# Reading the face of a helix-turn-helix domain with a nanobody

A single cysteine, the only one in the protein, sits on a helix between a histidine and a tyrosine. Around it lie lysines, a glutamate and a leucine, so a binder here must satisfy greasy and charged neighbors at once. The target is a bacterial helix-turn-helix domain-containing protein, from a family best known for binding DNA. The binder is a nanobody, whose three variable loops (CDR1, CDR2 and CDR3) do most of the touching. Structures and outcomes alike are a prediction model's reasonable guesses, not laboratory measurements.

Target sequence: MEIKDIIKHIHCYMELQNNAERITQEDMAKRIGISKRAYSEYYRGNNKPLGMKVLLRMLNKLTNDEIIKIVRMWQEDETRGRKREKKEKII

Starting nanobody sequence: DVQLVESGGGSVQAGGSLRLSCAASGRSEDTLMEAWFRQAPGKEREFVVAILLKVRSTSYADSVKGRFTISVDNAKDTVYLQMNSLKPEDTAVYYCAAGEVTDDDDGGQYYWGLGTQVTVSS

Here is the predicted structure of the unmutated complex.
Amino acid sequence: MEIKDIIKHIHCYMELQNNAERITQEDMAKRIGISKRAYSEYYRGNNKPLGMKVLLRMLNKLTNDEIIKIVRMWQEDETRGRKREKKEKII
Amino acid sequence: DVQLVESGGGSVQAGGSLRLSCAASGRSEDTLMEAWFRQAPGKEREFVVAILLKVRSTSYADSVKGRFTISVDNAKDTVYLQMNSLKPEDTAVYYCAAGEVTDDDDGGQYYWGLGTQVTVSS
């Protein structure tokens, strides 16, 4: 799972909360408090470092259950990838 | 381009179960989300459950958690809603909705089915 997948998940959940009506990337950026260009780069996966404040703002737009699912999905994906390779980074 | 046909609605007594199907045709191979909404007479349409098909991430409304389960059969392009422990308050027309996910704002409007009636009597 990449950062862009997280962004797309949050975007989709917010559209569903909006009665399945589309929210443009420009509108999403306004709601989160960042520029449209920055949001579009996260959305497409062109900006690898996601700021902690931006992530928290995005998560605060979701329901409790949605937050948990996104965090658990990231954890599960990271655990699979780390079994083969990422142990060396800890050491 | 995407057409959605709901089926499996009907009448049951409280405590009973039903399984709704949403068959999609013309579904693109891009990321697709599917959701169920419901509308009771005189009320606004409300969200029930969604699934992001690519990653199988689900979100349920609080009123149905633990009773309803969404699942996907990709071979048949069909999404199922298993409804258990049904209550009279679940009586509504249930609508399937689907949306395309793209890198741009060009996924278009959501697609909707015509709905299937679910009636739960006490």

Residues are numbered sequentially along each chain, not by an antibody scheme. The cysteine is the target's C12, with H11 and Y13 beside it. In the starting model, the binder's M33 packs against the target's L16, its Y110 reaches E15, and its D103 pairs with K8. CDR2 lies toward the target's K69 and M73. Each mutant below is compared with the parent sequence, meaning the best design so far.

## CDR2 along K69, and the tip of CDR3

Under S57T, in CDR2, the interface with the target is predicted to become neither stronger nor weaker. In the parent sequence, S57 hydrogen-bonds to the target's Y13 and packs against M73. T57 instead packs against Y13 and L16 and hydrogen-bonds to K69, while the whole binder shifts. Its neighbor T58 gives up its own side-chain bond to K69, so the likeliest reading is a trade of similar polar contacts. The parent sequence stays as it was.

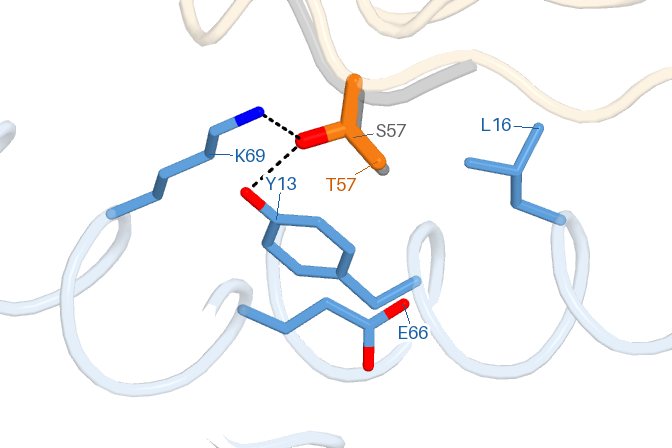
S57T, with the old side chain in gray, the new one in orange and the target's Y13, L16, E66 and K69 in blue; the old binder is laid onto the new pose. The close-ups each come from a single predicted structure, whose polar contacts are dashed; the text follows the consensus of the predictions, so the two can differ.

With K54Y in CDR2 and Y110F in CDR3, the predicted hold of the binder on the target tightens. K54 has no lasting contact, whereas Y54 packs against the target's M1 and D77 and hydrogen-bonds to D77. At the other site, Y110 bonds to E15 and lies against E15, A20 and R22. F110 drops that bond and packs against C12, E15, L16 and A20. A ring without a hydroxyl plausibly suits the greasy part of this surface, but the two replacements arrive together and the pose shifts, so neither earns the credit alone. Both enter the parent sequence.

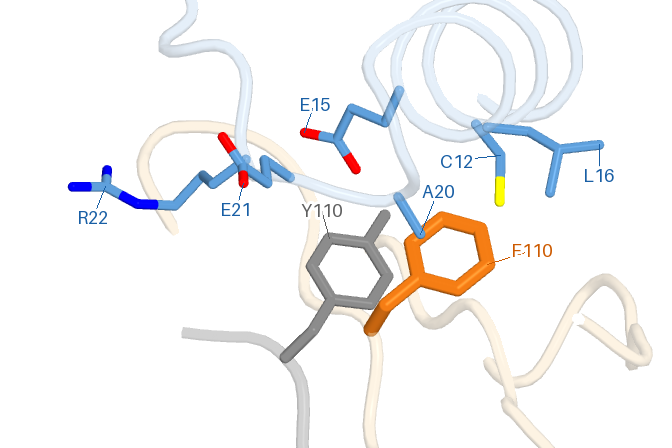
Y110F, with the target's C12, E15, L16, A20, E21 and R22.

Per the model, binding after S57D and T58A, relative to the parent sequence, moves upward. In the current pose S57 merely packs against the target's K69; D57 keeps that contact and adds a salt bridge to the same lysine. A58 holds on to the backbone hydrogen bond that T58 makes with K69, so trimming this side chain costs no listed contact. An acid is a natural partner for a lysine, which may help, though the pair isn't tested separately. Both replacements are carried forward.

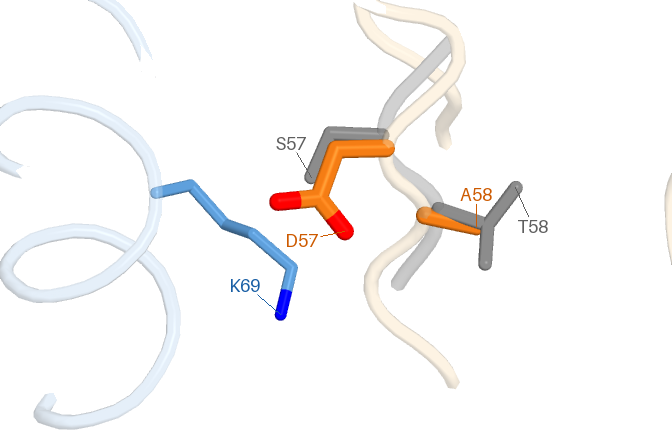
S57D and T58A, with the target's K69.

Summary for D57E with D106E: a neutral change, as predicted. E57 does just what D57 does, packing against the target's K69 and forming a salt bridge with it. In CDR3, D106 makes a backbone hydrogen bond to R22, packs against T24 and uses its side chain to bond to the backbone of Q25. E106 gathers its contacts on R22, with packing and a salt bridge. Both positions stay acidic, which may be why gains and losses roughly balance. The parent sequence is unchanged.

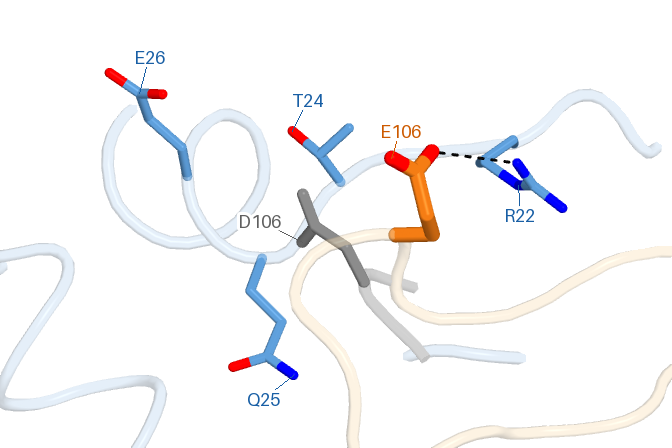
D106E, with the target's R22, T24, Q25 and E26.

## CDR1 over K8, H9 and C12

Upon L32A, in CDR1, the complex with the target is predicted to form far less readily. L32 packs against the target's K8, H9 and C12, close to the middle of the site. With A32, the model can't settle on a way to dock the binder, so there are no new contacts to compare. Alanine is much smaller, and the likely problem is the greasy bulk that goes missing. The parent sequence keeps its leucine.

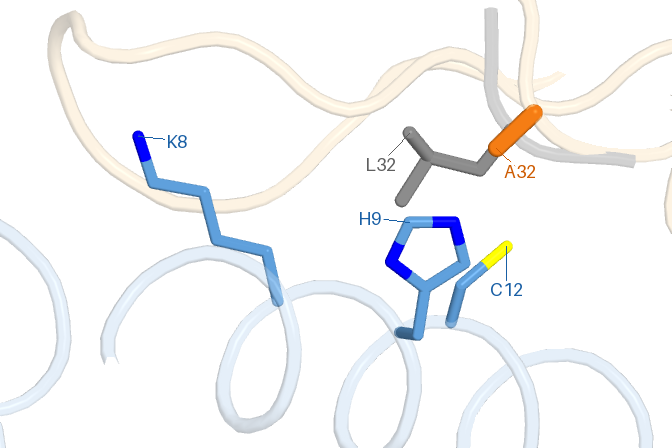
L32A, with the target's K8, H9 and C12.

Following L32V and D106Q, the target is predicted to be bound far worse than by the parent sequence. V32 still packs against the target's H9 and C12 but no longer reaches K8. Q106 packs against R22, yet loses D106's backbone bond to R22 and its side-chain bond to the backbone of Q25. Valine is shorter than leucine and glutamine carries no charge; either could contribute, and this mutant can't say which matters more. Neither replacement is kept.

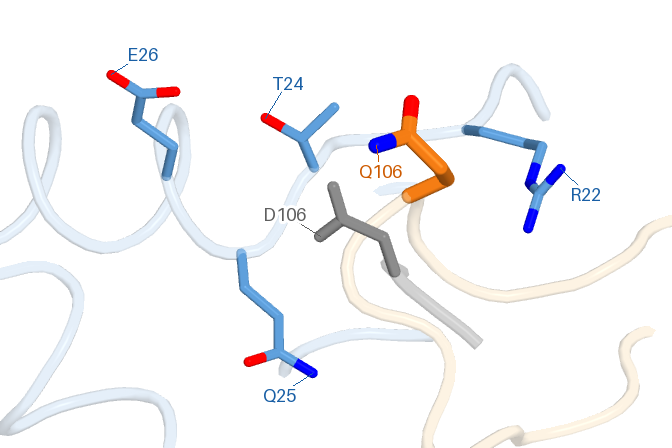
D106Q, with the target's R22, T24, Q25 and E26.

Under L32F in CDR1 and V55Y in CDR2, the interface with the target is predicted to become far weaker. F32 finds no lasting contact, so the packing of L32 on the target's K8, H9 and C12 disappears. V55 packs against M73 and E76; Y55 leaves them to bond to D5 and pack against D5 and H9. The binder shifts, and M33 loses Y13. Two larger rings may be hard to fit here, but their effects can't be separated. The parent sequence stands.

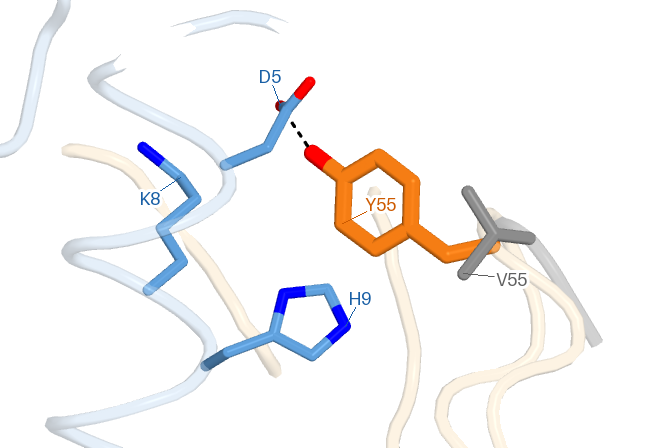
V55Y, with the target's D5, K8 and H9; the old binder is laid onto the new pose.

## CDR3 around C12 and E15, with CDR2 alongside

With S59T in CDR2 and F110H in CDR3, the predicted hold of the binder on the target loosens by a large margin. S59 hydrogen-bonds to the target's D65, while T59 packs against L16 instead. F110 covers C12, E15, L16 and A20; H110 keeps no lasting contact with any of them. The pose shifts, and M33 loses C12 and Y13. Histidine is more polar than phenylalanine, a plausible mismatch with this greasy patch, though S59T may share the blame. Neither replacement goes forward.

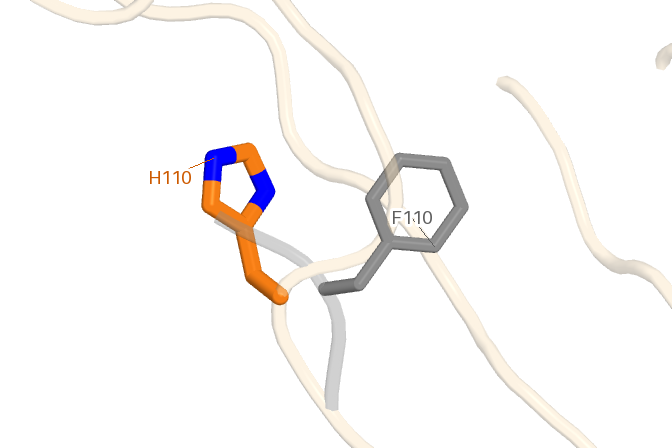
F110H, where no target residue is close enough to be drawn; the old binder is laid onto the new pose.

Per the model, binding after V101H, in CDR3, moves upward relative to the parent sequence. V101 packs against the target's K8, C12 and Y43. H101 keeps all three, adds H11, and hydrogen-bonds to E15 and Y43. Elsewhere, D105 gains a salt bridge with R44, while D106 loses its side-chain bond to the backbone of Q25. The probable benefit is a ring that can pack and make polar contacts at once. As the only change in this mutant, H101 joins the parent sequence on its own merit.

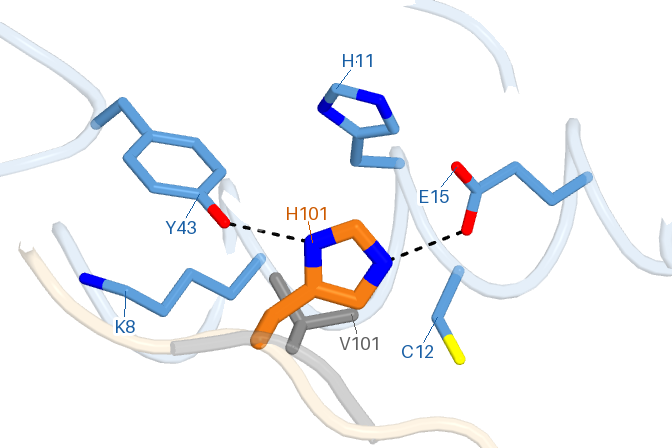
V101H, with the target's K8, H11, C12, E15 and Y43.

Summary for D57L: a large setback, as predicted. D57 packs against the target's K69 and holds it with a salt bridge. L57 still packs against K69, and against E66 too, but the salt bridge is gone. The pose also shifts: M33 loses Y13, F47 loses L16, and Y54 loses its hydrogen bond to D77. A greasy side chain has nothing polar to offer a lysine, which probably explains part of the fall. The parent sequence retains D57.

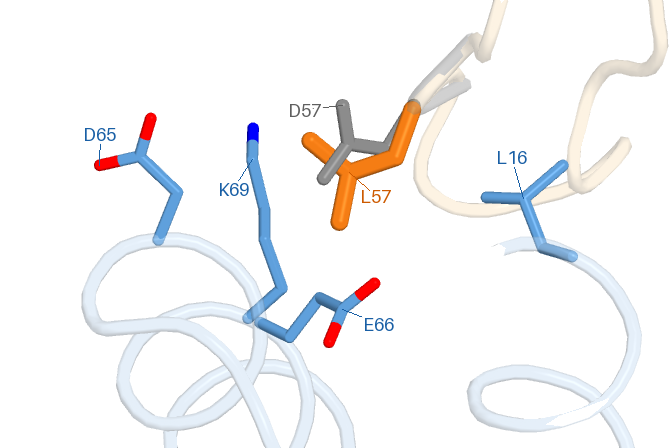
D57L, with the target's L16, D65, E66 and K69; the old binder is laid onto the new pose.

Upon Y54L in CDR2 and G99Q in CDR3, the complex with the target is predicted to form far less readily. Y54 packs against the target's M1, M73 and D77, hydrogen-bonds to D77, and makes a backbone bond to R80. L54 only grazes M1, M73, R80 and E85. Q99, by contrast, gains plenty: packing on C12 and L16, a bond to the backbone of C12, and another to E15. Those gains evidently don't compensate, and the lost polar contact of Y54 may be one reason, but the pair isn't separated. Both replacements are dropped.

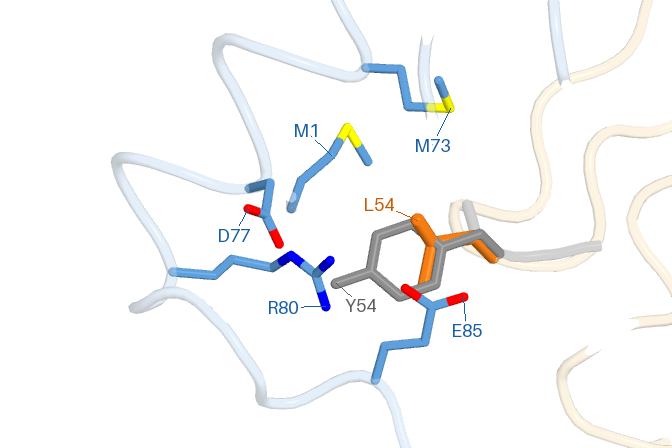
Y54L, with the target's M1, M73, D77, R80 and E85.

Following F110Y, the target is predicted to be bound far worse than by the parent sequence. F110 packs against the target's C12, E15, L16 and A20. Y110 bonds to the backbone of A20 and packs against R22, abandoning the greasy patch. The binder shifts, and M33 loses C12, Y13 and L16. This mutant tests the position alone, and the added hydroxyl, more polar than what it replaces, is the likely culprit. F110 stays.

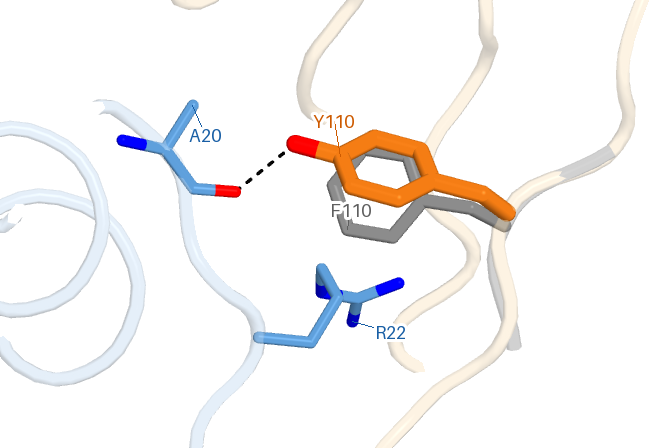
F110Y, with the target's A20 and R22; the old binder is laid onto the new pose.

Under D103N together with F110Y, the interface with the target is predicted to become far weaker. D103 forms salt bridges with the target's K4 and K8 and packs against R44. N103 keeps a hydrogen bond to K8 and the packing on R44, but has no charge to offer the lysines. Y110 again turns to A20 and R22, and M33 again loses C12, Y13 and L16. Since F110Y alone already brings a large predicted fall, the part played by D103N remains unknown. The parent sequence doesn't change.

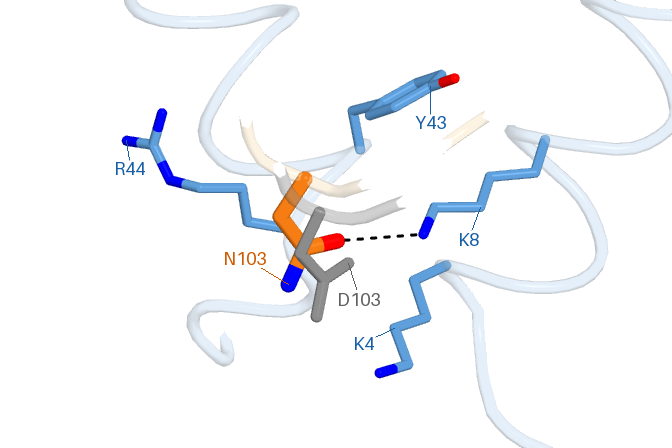
D103N, with the target's K4, K8, Y43 and R44.

## All three loops around the helix

With L32W in CDR1 and G107V in CDR3, the predicted hold of the binder on the target loosens greatly. L32 packs against the target's K8, H9 and C12, while G107 only brushes Q25 and Y43. The mutant has no docking arrangement the model trusts, so its contacts explain nothing directly. Both new side chains are bulkier, and crowding is a fair guess at either site. Neither is adopted.

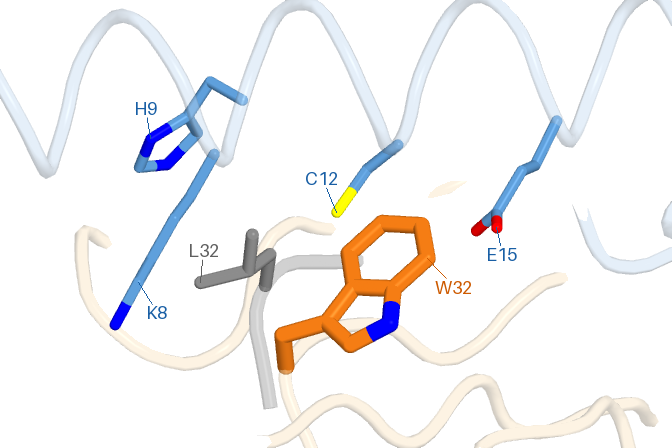
L32W, with the target's K8, H9, C12 and E15.

Per the model, binding after G107D, relative to the parent sequence, moves sharply downward. G107 makes only light contact with the target's Q25 and Y43, and D107 makes only light contact with T24. The larger change is elsewhere: the pose shifts, and M33 loses C12, Y13 and L16, while D30 gains a salt bridge with K8. Glycine has no side chain, so the bulk and charge of aspartate may disturb the loop, though the contacts at this position don't show how. G107 remains.

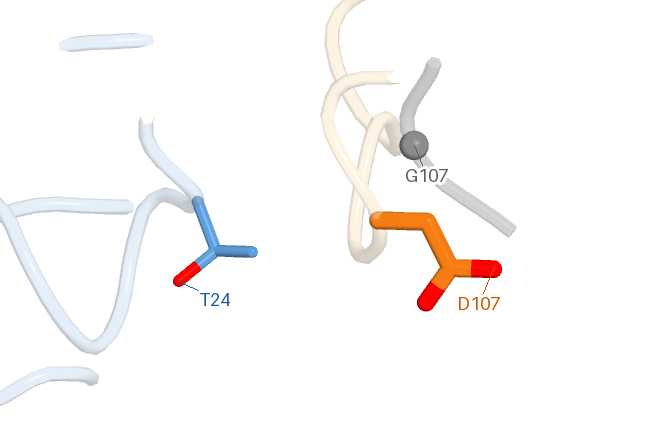
G107D, with the target's T24; the old binder is laid onto the new pose.

Summary for L52H in CDR2 with H101Y in CDR3: a large setback, as predicted. L52 packs against the target's Y13; H52 bonds to H9 instead. Y101 keeps K8, H11, C12 and the bond to E15, but loses both the packing and the hydrogen bond that H101 has with Y43. Y54 also lets go of M1 and D77. Swapping a greasy side chain for a polar one at position 52 may hurt, but the two replacements can't be told apart. The parent sequence holds.

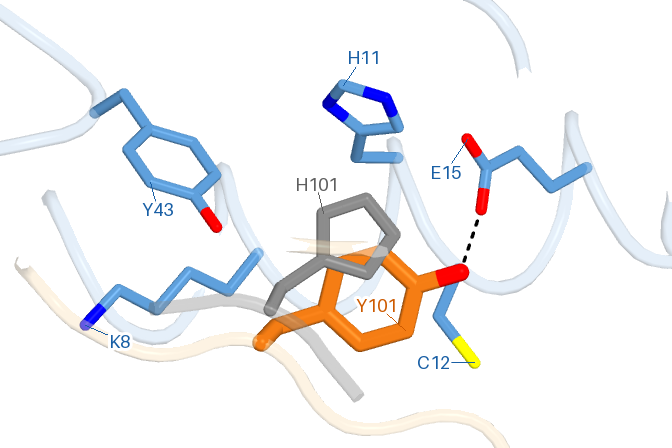
H101Y, made alongside L52H, with the target's K8, H11, C12, E15 and Y43.

Upon L32P, the complex with the target is predicted to form far less readily. L32 covers the target's K8, H9 and C12, and with P32 the model again finds no dependable docked arrangement. Proline is smaller and more rigid than leucine, so it probably can't fill the same space. L32 is retained.

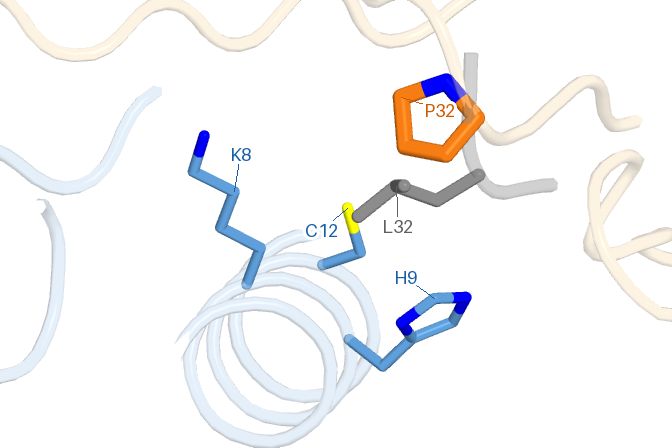
L32P, with the target's K8, H9 and C12.

Following M33I in CDR1 and H101Y in CDR3, the target is predicted to be bound far worse than by the parent sequence. M33 packs against the target's C12, Y13 and L16, whereas I33 keeps only C12. Y101 once more loses Y43 while holding E15. Isoleucine is shorter than methionine, which may account for the lost reach, but here too the pair leaves the blame undivided. Both replacements are set aside.

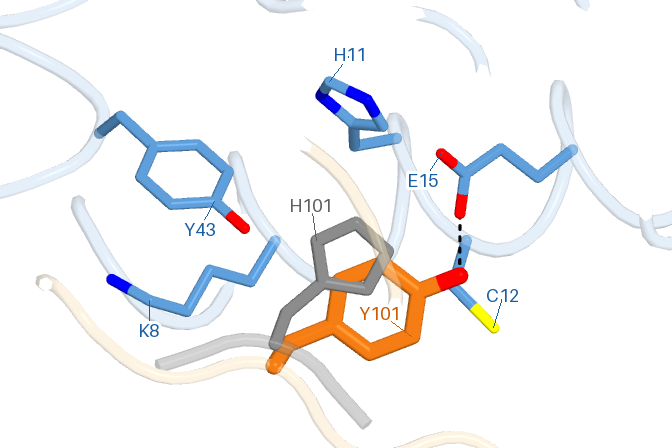
H101Y, made alongside M33I, with the target's K8, H11, C12, E15 and Y43.

Under D57T, the interface with the target is predicted to become neither stronger nor weaker. T57 still packs against the target's K69, but the salt bridge of D57 is gone. Elsewhere, D105 loses its salt bridge with R44, while D103 gains a backbone bond to R44 and D106 a side-chain bond to the backbone of Q25. A small polar residue seems to be tolerated beside this lysine even without a charge. The parent sequence stays as it is.

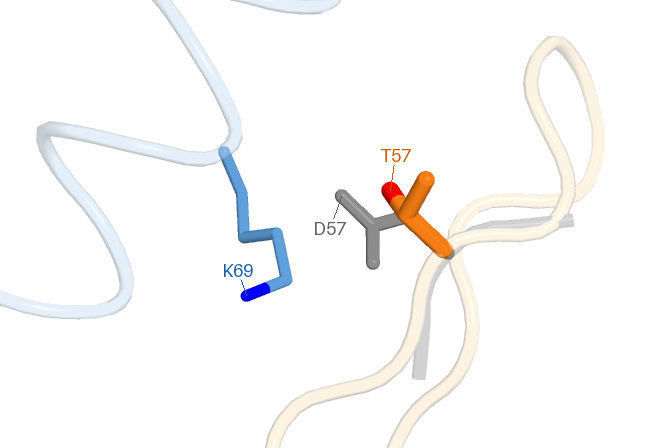
D57T, with the target's K69.

The best design overall is therefore the parent sequence that includes V101H. It differs from the starting nanobody by K54Y, S57D, T58A, V101H and Y110F, and its predicted binding is far better than the start's.

Final nanobody sequence: DVQLVESGGGSVQAGGSLRLSCAASGRSEDTLMEAWFRQAPGKEREFVVAILLYVRDASYADSVKGRFTISVDNAKDTVYLQMNSLKPEDTAVYYCAAGEHTDDDDGGQFYWGLGTQVTVSS

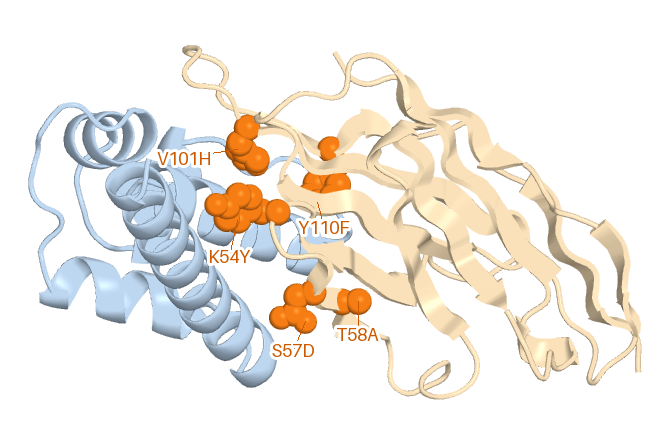
The whole final complex, with the target in pale blue, the binder in pale orange and the side chains that differ from the start as orange spheres.

## What this target wants from a binder

The predictions favor a greasy center with polar contacts around it. At position 32, leucine over the target's K8, H9 and C12 is the clearest demand: alanine and proline each fail badly alone, and valine, phenylalanine and tryptophan do no better in paired mutants. At 110, the predictions favor phenylalanine against C12, L16 and A20; tyrosine alone is far worse, and histidine falls too, though with a partner.

At 101, histidine beats valine on its own, reaching E15 and Y43; tyrosine appears only in pairs that fall. At 57, beside K69, aspartate and threonine rank alike and leucine is far worse, so the need looks polar rather than strictly acidic. Glycine is favored at 107, where aspartate alone is costly.

Other lessons are softer. Tyrosine at 54, near M1 and D77, arrives in an improved pair and leaves in a poor one. Methionine at 33 and aspartate at 103 make several contacts, but their replacements are never tested alone. What the predictions advise against is trimming or enlarging L32, adding polarity at 110, and putting a greasy side chain opposite K69.